The target is a universal stress protein from a Saprospiraceae bacterium.

Target sequence: MIHFNKILCPYDLSDYAEEAIKYAVKLSDKNTEIVLLNVIQLPYIIDPNGFTYYDLKVDELKNDFEKAMTEKVENLKVKFPNHNFSYSIEVGSNPADVVLNYQKKENFELIVIGSHGRKGISRLLMGSVAESIMRDADCPVLIIKSK

Starting binder sequence: DSEVEFEEIDENDPKFAEKLKEVKKQAKEIAEKLGDIEISPLFKKDEDGNVLMVVIDENGELHPFVLKKQ

The predicted pose of the binder on its target:
């Protein structure tokens, strides 16, 4: 029977991400770590003087996401007490690259992503981030269709 | 959103047969653990850069695909 030590769930607070977590739980046990990865996307805005406004707000933005992610993980631990949840918050300009680098760095064995439905058995409708992850991940990617 | 298209492959094609072995096994075990899942696309990039997709139909049969180039 298949077992995963670490499952990565990219998590953007959407209903798609919520559905993906439910499936990650079904694939996990007490010895599986499920990590919710929130990516703060900061645009590259370089003025002629080299200053960017996102540098002034990064700590504030991270604090807000920390509170939201802490609450989410605590709620998951209550709902699924025999499963292990944690979160990480990463910052970058390209969300797919952030996810891919984190998966490699932390050696995740499976990525579970929620996405739109399918147009047919051989045609998928997916967002650009999910497509980039699917094309380049070093581990299997399971895409969960949203209802 | 973008539409991504895959081409069905012969699972006995020597180009893909060995590469598909692990992905098909994982897809089948995942489907069994999830229960009554009709279709659960599982993706894996092989060492040649091909993106493989395995889908399980409502009868439990596996269908292997490869990502079509643009």
């Amino acid at each position: 029977m298949i077992h995963f030590n670490k499952i990565l769930c990219p998590y953007d607070l959407s209903d798609y991400a919520e559905e993906a977590i439910k499936y990650a739980v079904k694939l996990s046990d007490k010895n599986t770590e499920i990590v919710l990865l929130n990516v703060i996307q900061l645009p590259y805005i370089i003025d002629p003087n080299g200053f960017t406004y996102y540098d002034l707000k990064v700590d504030e933005l991270k604090n807000d996401f920390e509170k939201a992610m802490t609450e989410k993980v605590e709620n998951l631990k209550v709902k699924f007490p025999n499963h292990n949840f944690s979160y990480s918050i990463e910052v970058g300009s390209n969300p797919a690259d952030v996810v891919l680098n984190y998966q490699k760095k932390e050696n995740f064995e499976l990525i579970v992503i929620g996405s739109h439905g399918r147009k047919g058995i051989s045609r998928l409708l997916m967002g650009s981030v999910a497509e980039s992850i699917m094309r380049d991940a070093d581990c299997p990617v399971l895409i969960i269709k949203s209802k | 959103d973008s539409e991504v298209e895959f081409e069905e492959i012969d699972e006995n094609d020597p180009k893909f047969a060995e590469k598909l072995k692990e992905v098909k096994k994982q897809a089948k075990e995942i489907a069994e653990k999830l229960g009554d899942i009709e279709i659960s696309p599982l993706f894996k990039k092989d060492e040649d850069g091909n993106v493989l997709m395995v889908v399980i139909d409502e009868n439990g049969e596996l269908h292997p695909f490869v990502l079509k180039k643009q």

All structures and binding changes here are computed predictions, not measurements.

The first mutant is D1F+F6Q+F43M. Binder Asp1 hydrogen-bonds to target His116, while binder Phe6 and Phe43, on separate strands, both pack against target Leu124 and Met134. Computed binding goes down sharply. The complex cannot be placed reliably; removing both rings from one hydrophobic patch is a plausible cause.

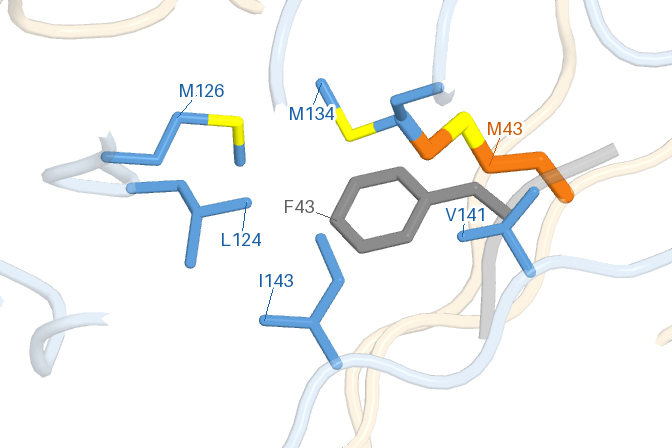
F43M beside target Leu124, Met134, Val141 and Ile143, with the old side chain gray, the new one orange and target residues blue. Each close-up shows one of several predicted models, with close polar atoms joined by dashes; some don't hold up in repeat predictions, and the text doesn't count them.

In K33N+L42V, the binder's helical Lys33 starts out bonded to the backbone of target Ile2 and resting on Leu27, and its strand residue Leu42 covers target Leu142. The mutant is a much poorer predicted binder. Both replacements only graze the target, suggesting that they are too short.

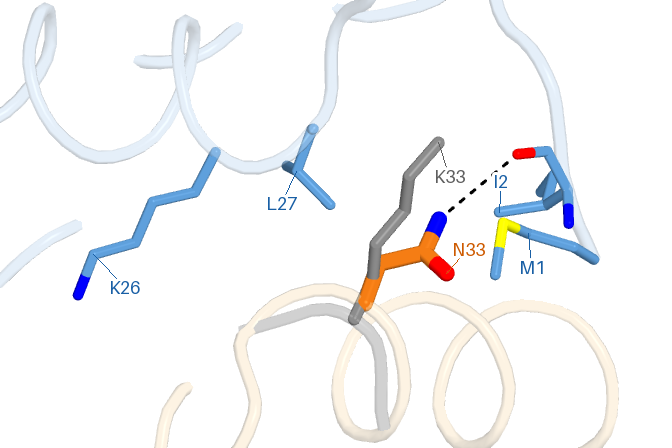
K33N with target Met1, Ile2, Lys26 and Leu27.

E29R+L34Y+L42F changes binder Glu29, which hydrogen-bonds to the target's Ile2 backbone, Leu34, which lies against target Tyr23, Lys26 and Leu27, and Leu42 over target Leu142. The set is predicted to be strongly deleterious. No dependable pose emerges, so crowding by the new rings is only a guess.

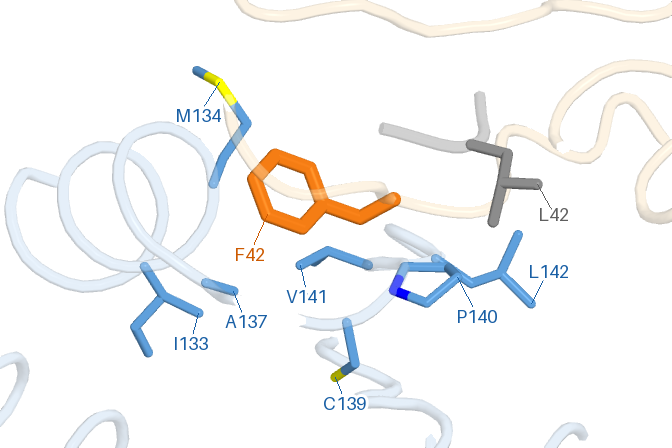
L42F laid over the parent's pose, near target Pro140, Val141 and Leu142.

F6Q+E29H+F65I alters the binder's contacts with target Leu124 and Met134 (Phe6), Ile2 (Glu29), and Ile121 and Ser122 (Phe65). This is expected to reduce affinity greatly. The binding mode is again uncertain. Both mutants carrying F6Q share this fate, which hints that a polar side chain suits that hydrophobic spot poorly, though neither isolates it.

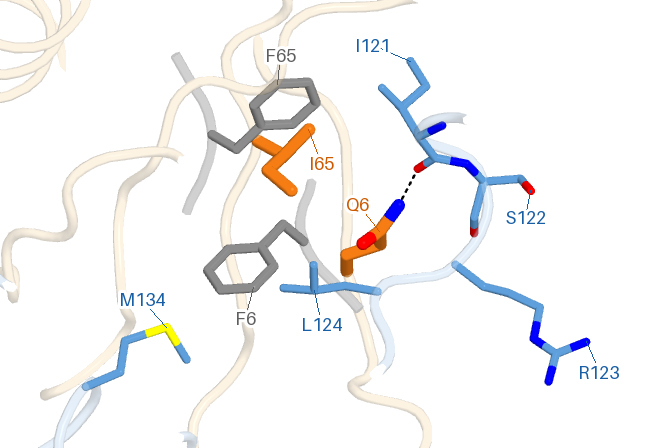
F6Q and F65I near target Ile121, Ser122, Leu124 and Met134.

Next is E5K+E29M+F65L. Binder Glu5 forms a salt bridge with target Arg123; Glu29 and Phe65 touch target Ile2 and Ile121, respectively. Computed binding goes down. Binder Leu65 keeps the old contacts, and Met29 packs on target Met1 and Ile2 without the hydrogen bond. Binder Lys5 puts a positive charge beside target Arg123, so repulsion probably contributes.

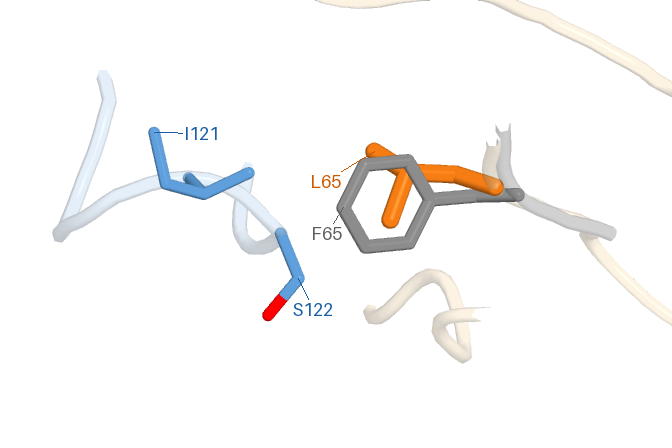
F65L against target Ile121 and Ser122.

L42K+F43Y changes neighbors on the binder's second strand. Leu42 covers target Leu142, while Phe43 pairs its backbone with target Val141 and sets its ring among Leu124, Met134, Val141 and Ile143. A far poorer predicted binder results. Its placement is unreliable, but a charge and a hydroxyl could both be costly to bury against these nonpolar residues.

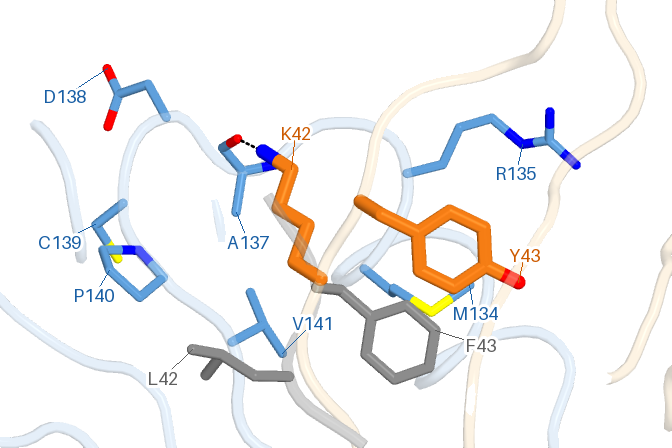
L42K and F43Y near target Met134, Pro140 and Val141.

S2F+E3P+V4L falls on the binder's first strand. Ser2 bonds to target Glu131 and the Met126 backbone, Glu3 forms a salt bridge with target Arg123, and Val4 pairs with target Leu124. The combination is predicted to be deleterious. Binder Leu4 preserves the valine's contacts, but Phe2 and Pro3 lose their predecessors' bonds and hardly reach the target. Proline, which lacks a backbone NH, may distort the strand.

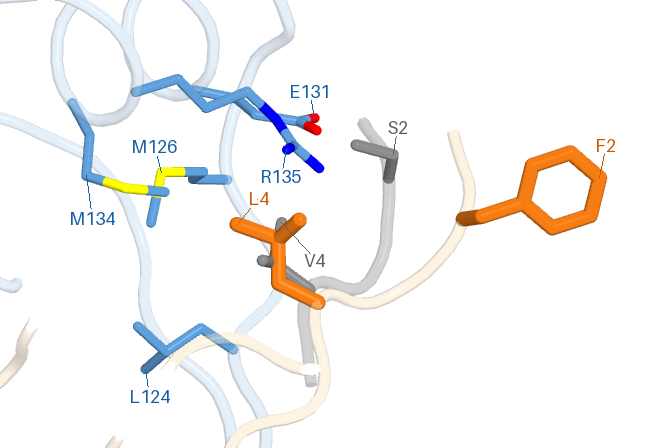
V4L and S2F near target Leu124, Met126 and Glu131.

S2V+Q26M replaces binder Ser2, bonded to target Met126 and Glu131, and helical Gln26, which rests on target Ile2. Computed binding goes up, and this mutant becomes the parent. Binder Val2 retains the backbone pairing and packs against target Ser128 and Glu131, while Met26 reaches both Ile2 and Pro140 of the target. Valine's preference for strands and methionine's extra nonpolar contact could each help.

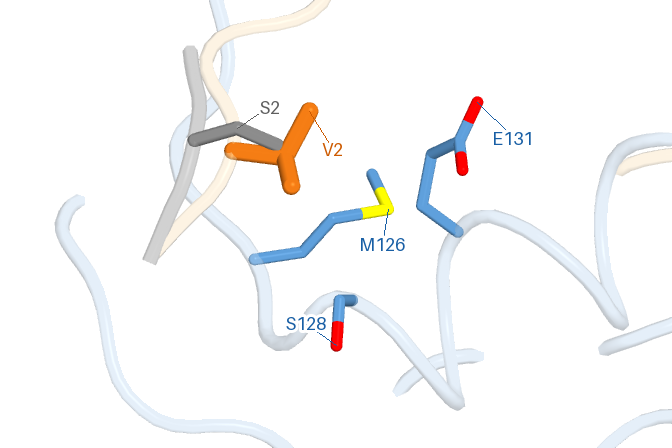
S2V with target Met126, Ser128 and Glu131.

In E3W+F6Y, the outgoing binder residues are Glu3, salt-bridged to target Arg123, and Phe6, on target Leu124 and Met134. The pair is predicted to be neutral, and the parent stays. Binder Trp3 lies along target Arg123, Leu124 and Leu125. Tyr6 keeps its backbone bond to target Ser122 but shifts from Met134 toward Arg123. New packing may offset the lost salt bridge.

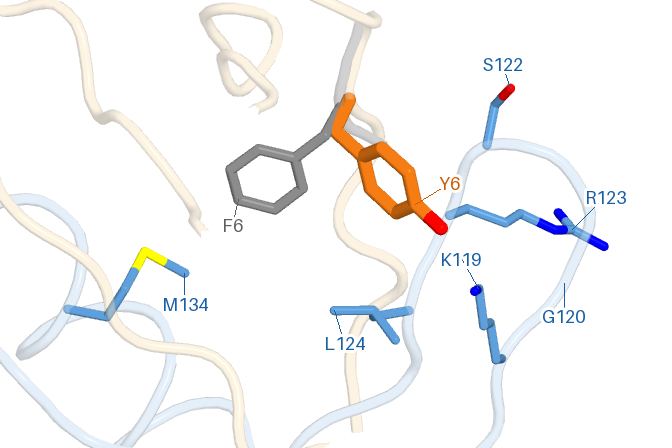
F6Y among target Ser122, Arg123, Leu124 and Met134.

V4Y+F43W enlarges binder Val4, which packs on target Met126 and Met134, and Phe43, in the adjoining hydrophobic patch. These mutations are expected to reduce affinity severely. Binder Tyr4 stays paired with target Leu124, but Trp43 leaves the patch and contacts only target Pro140. Backbone bonds to target Val141 and Ile143 disappear, as though the added bulk pries the second strand away.

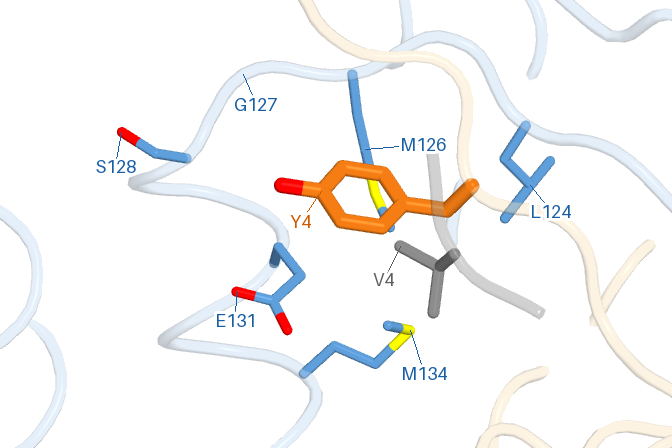
V4Y near target Leu124, Met126, Glu131 and Met134.

K45Y+V51Y replaces binder Lys45, which bonds to the target's Asp136 backbone and Asp138 side chain, and Val51, on target Met134 and Arg135. Computed binding drops steeply. Binder Tyr45 finds no lasting partner. Tyr51 hydrogen-bonds to the target backbone at Arg135 and Ala137, yet binder Phe43 loses target Leu124 and Met134. The new bonds apparently cannot repay the lost charge pair and packing.

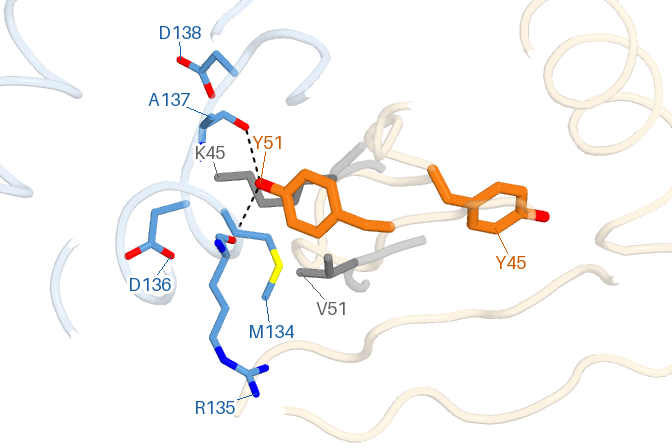
V51Y and K45Y beside the target stretch from Met134 to Asp138.

I30K+S40F+K45H changes binder Ile30, on target Leu27; Ser40, which bonds to the target's Ile143 backbone and touches Ile144; and Lys45, by target Asp136 and Asp138. The mutant is a much poorer predicted binder. With no trustworthy pose, the cause is unresolved; a buried charge at 30, crowding at 40 and a lost salt bridge at 45 are all candidates.

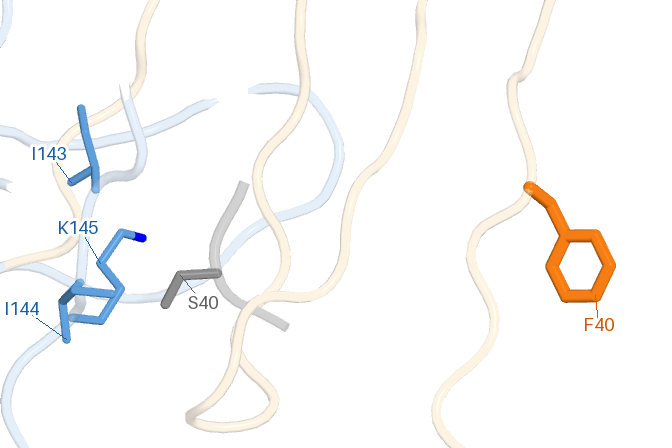
S40F laid over the parent's pose, beside target Ile143, Ile144 and Lys145.

I39L+S40A+P41L rewrites part of the binder's second strand. Ile39 has no stable target contact, while Ser40 and Pro41 both bond to the backbone of target Ile143. The trio is predicted to be beneficial and is carried forward. Binder Ala40 makes little contact, but Leu39 now pairs with the target's Lys145 backbone. Leu41 keeps the Ile143 pairing and packs on target Ile143 and Leu124, the latter given up by binder Phe43. A longer, more regular strand pairing may explain the gain.

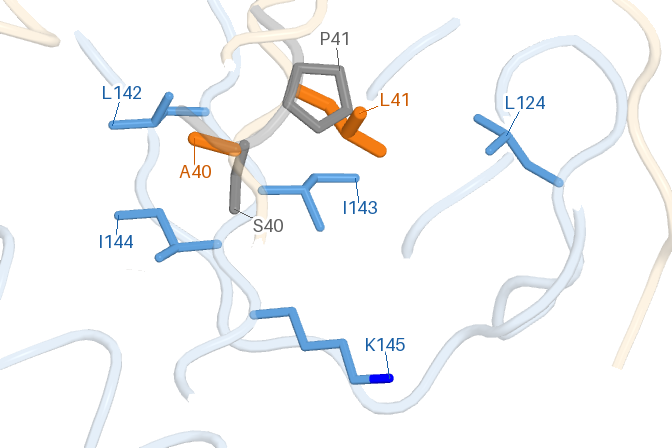
P41L and S40A with target Leu124 and the stretch from Leu142 to Lys145.

K33V+F43E+V51E alters binder Lys33, against target Met1, Ile2 and Leu27; Phe43, against target Met134, Val141 and Ile143; and Val51, against target Arg135. Computed binding falls a long way. Binder Glu51 gains a salt bridge to target Arg135, but Val33 retains only target Leu27, and Glu43 only Met134. A carboxylate in the hydrophobic patch, with the Val141 pairing gone, is the likeliest liability.

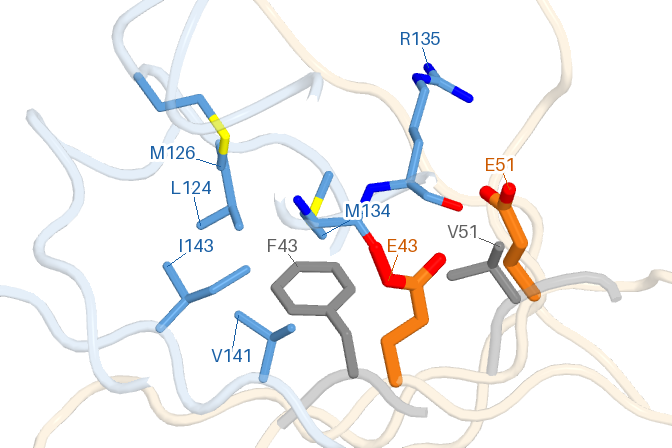
F43E and V51E near target Met134, Arg135, Val141 and Ile143.

In D1N+E3L+F43W, binder Asp1 starts with only a faint contact near target Leu125, Glu3 with its salt bridge to target Arg123, and Phe43 in the hydrophobic patch. The mutant is expected to have reduced affinity. Binder Asn1 packs on target Leu125 and Leu3 on target Lys119 and Arg123, but Trp43 merely brushes target Cys139 and Pro140. Tryptophan again misses the patch, suggesting that it is too large.

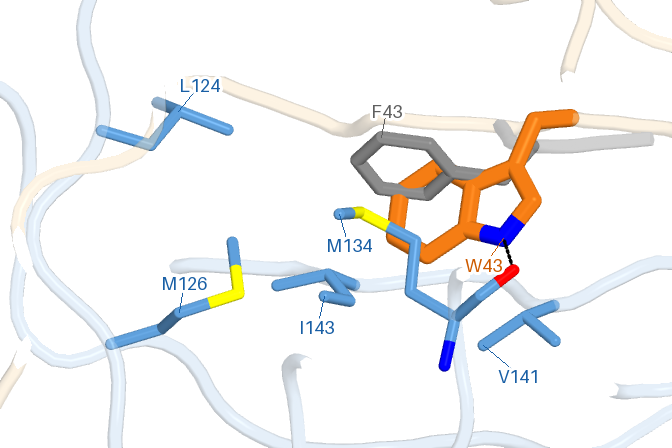
F43W with target Leu124, Met134, Val141 and Ile143.

E8P+L34I+K44M changes binder Glu8, which has no regular target contact; Leu34, on target Tyr23, Leu27 and Ile144; and Lys44, which skims target Pro140. This is a better predicted binder and becomes the parent. Binder Pro8 stays clear of the target, and Ile34 keeps target Tyr23 and Leu27 but loses Ile144. Binder Met44 settles on target Pro140, and Lys45 regains packing on target Asp136. Better nonpolar contact at 44 is a reasonable explanation, though not separable from the other mutations.

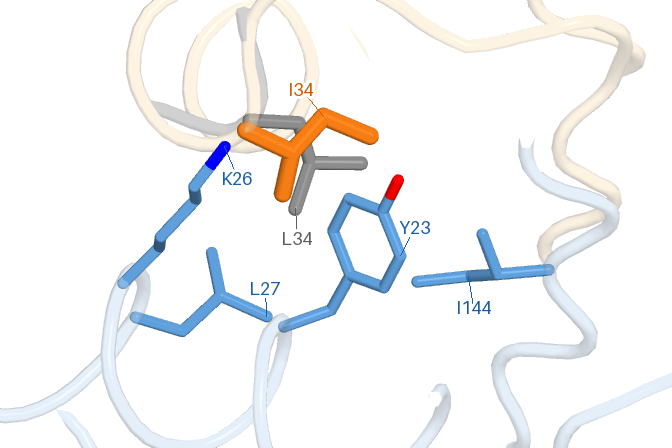
L34I among target Tyr23, Lys26, Leu27 and Ile144.

D1S+A17K replaces binder Asp1, on target Leu125, and helical Ala17, which has no consistent target contact. Computed binding is essentially unchanged, and the parent is kept. Binder Ser1 just grazes target Met126, and Lys17 finds no partner, so these positions seem to contribute little.

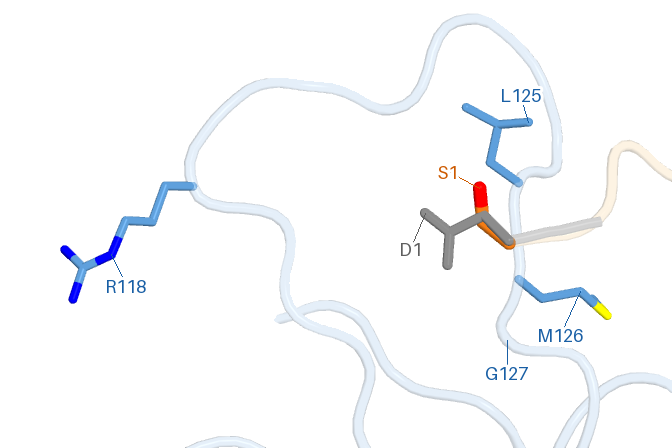
D1S near target Arg118, Leu125, Met126 and Gly127.

The best design overall combines S2V+Q26M, I39L+S40A+P41L and E8P+L34I+K44M. It is a far better predicted binder than the start, with a confidently modelled interface.

Final binder sequence: DVEVEFEPIDENDPKFAEKLKEVKKMAKEIAEKIGDIELALLFMKDEDGNVLMVVIDENGELHPFVLKKQ

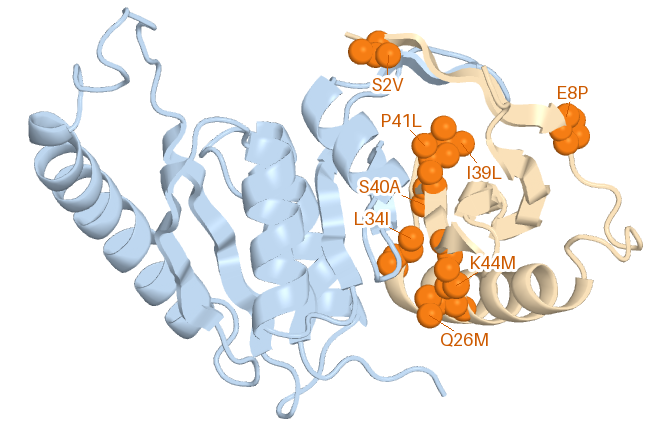
The final complex, with the target pale blue, the binder pale orange and side chains that differ from the start as orange spheres.

Most mutations came in groups, so individual preferences are inferences. The predictions favor a binder that pairs backbones with two target segments: binder positions 2, 4 and 6 with target Met126, Leu124 and Ser122, and binder positions 38, 39, 41 and 43 with target Lys145, Ile143 and Val141. Between them, the target's hydrophobic patch is best served by phenylalanine at binder 43, an aromatic ring at 6 and leucine at 41, with compact valines at 2 and 4.

On the other side of the second strand, the predictions favor binder Leu42 over target Leu142 and Met44 on target Pro140. The binder helix adds nonpolar side chains at 26, 30 and 34 against target Ile2, Leu27 and Tyr23, with Glu29 and Lys33 bonding to the target's Ile2 backbone. At the edges, they favor an acid at binder 5 facing target Arg123 and lysine at 45 near target Asp136. Binder positions 1 and 3 appear more forgiving.

The changes to avoid, judging by the poorer predicted binders, are any tested substitute for binder Phe43 or Leu42, glutamine at 6, shorter side chains at 33, a positive charge at 5 or 30, and proline or added bulk that disturbs the strand pairing.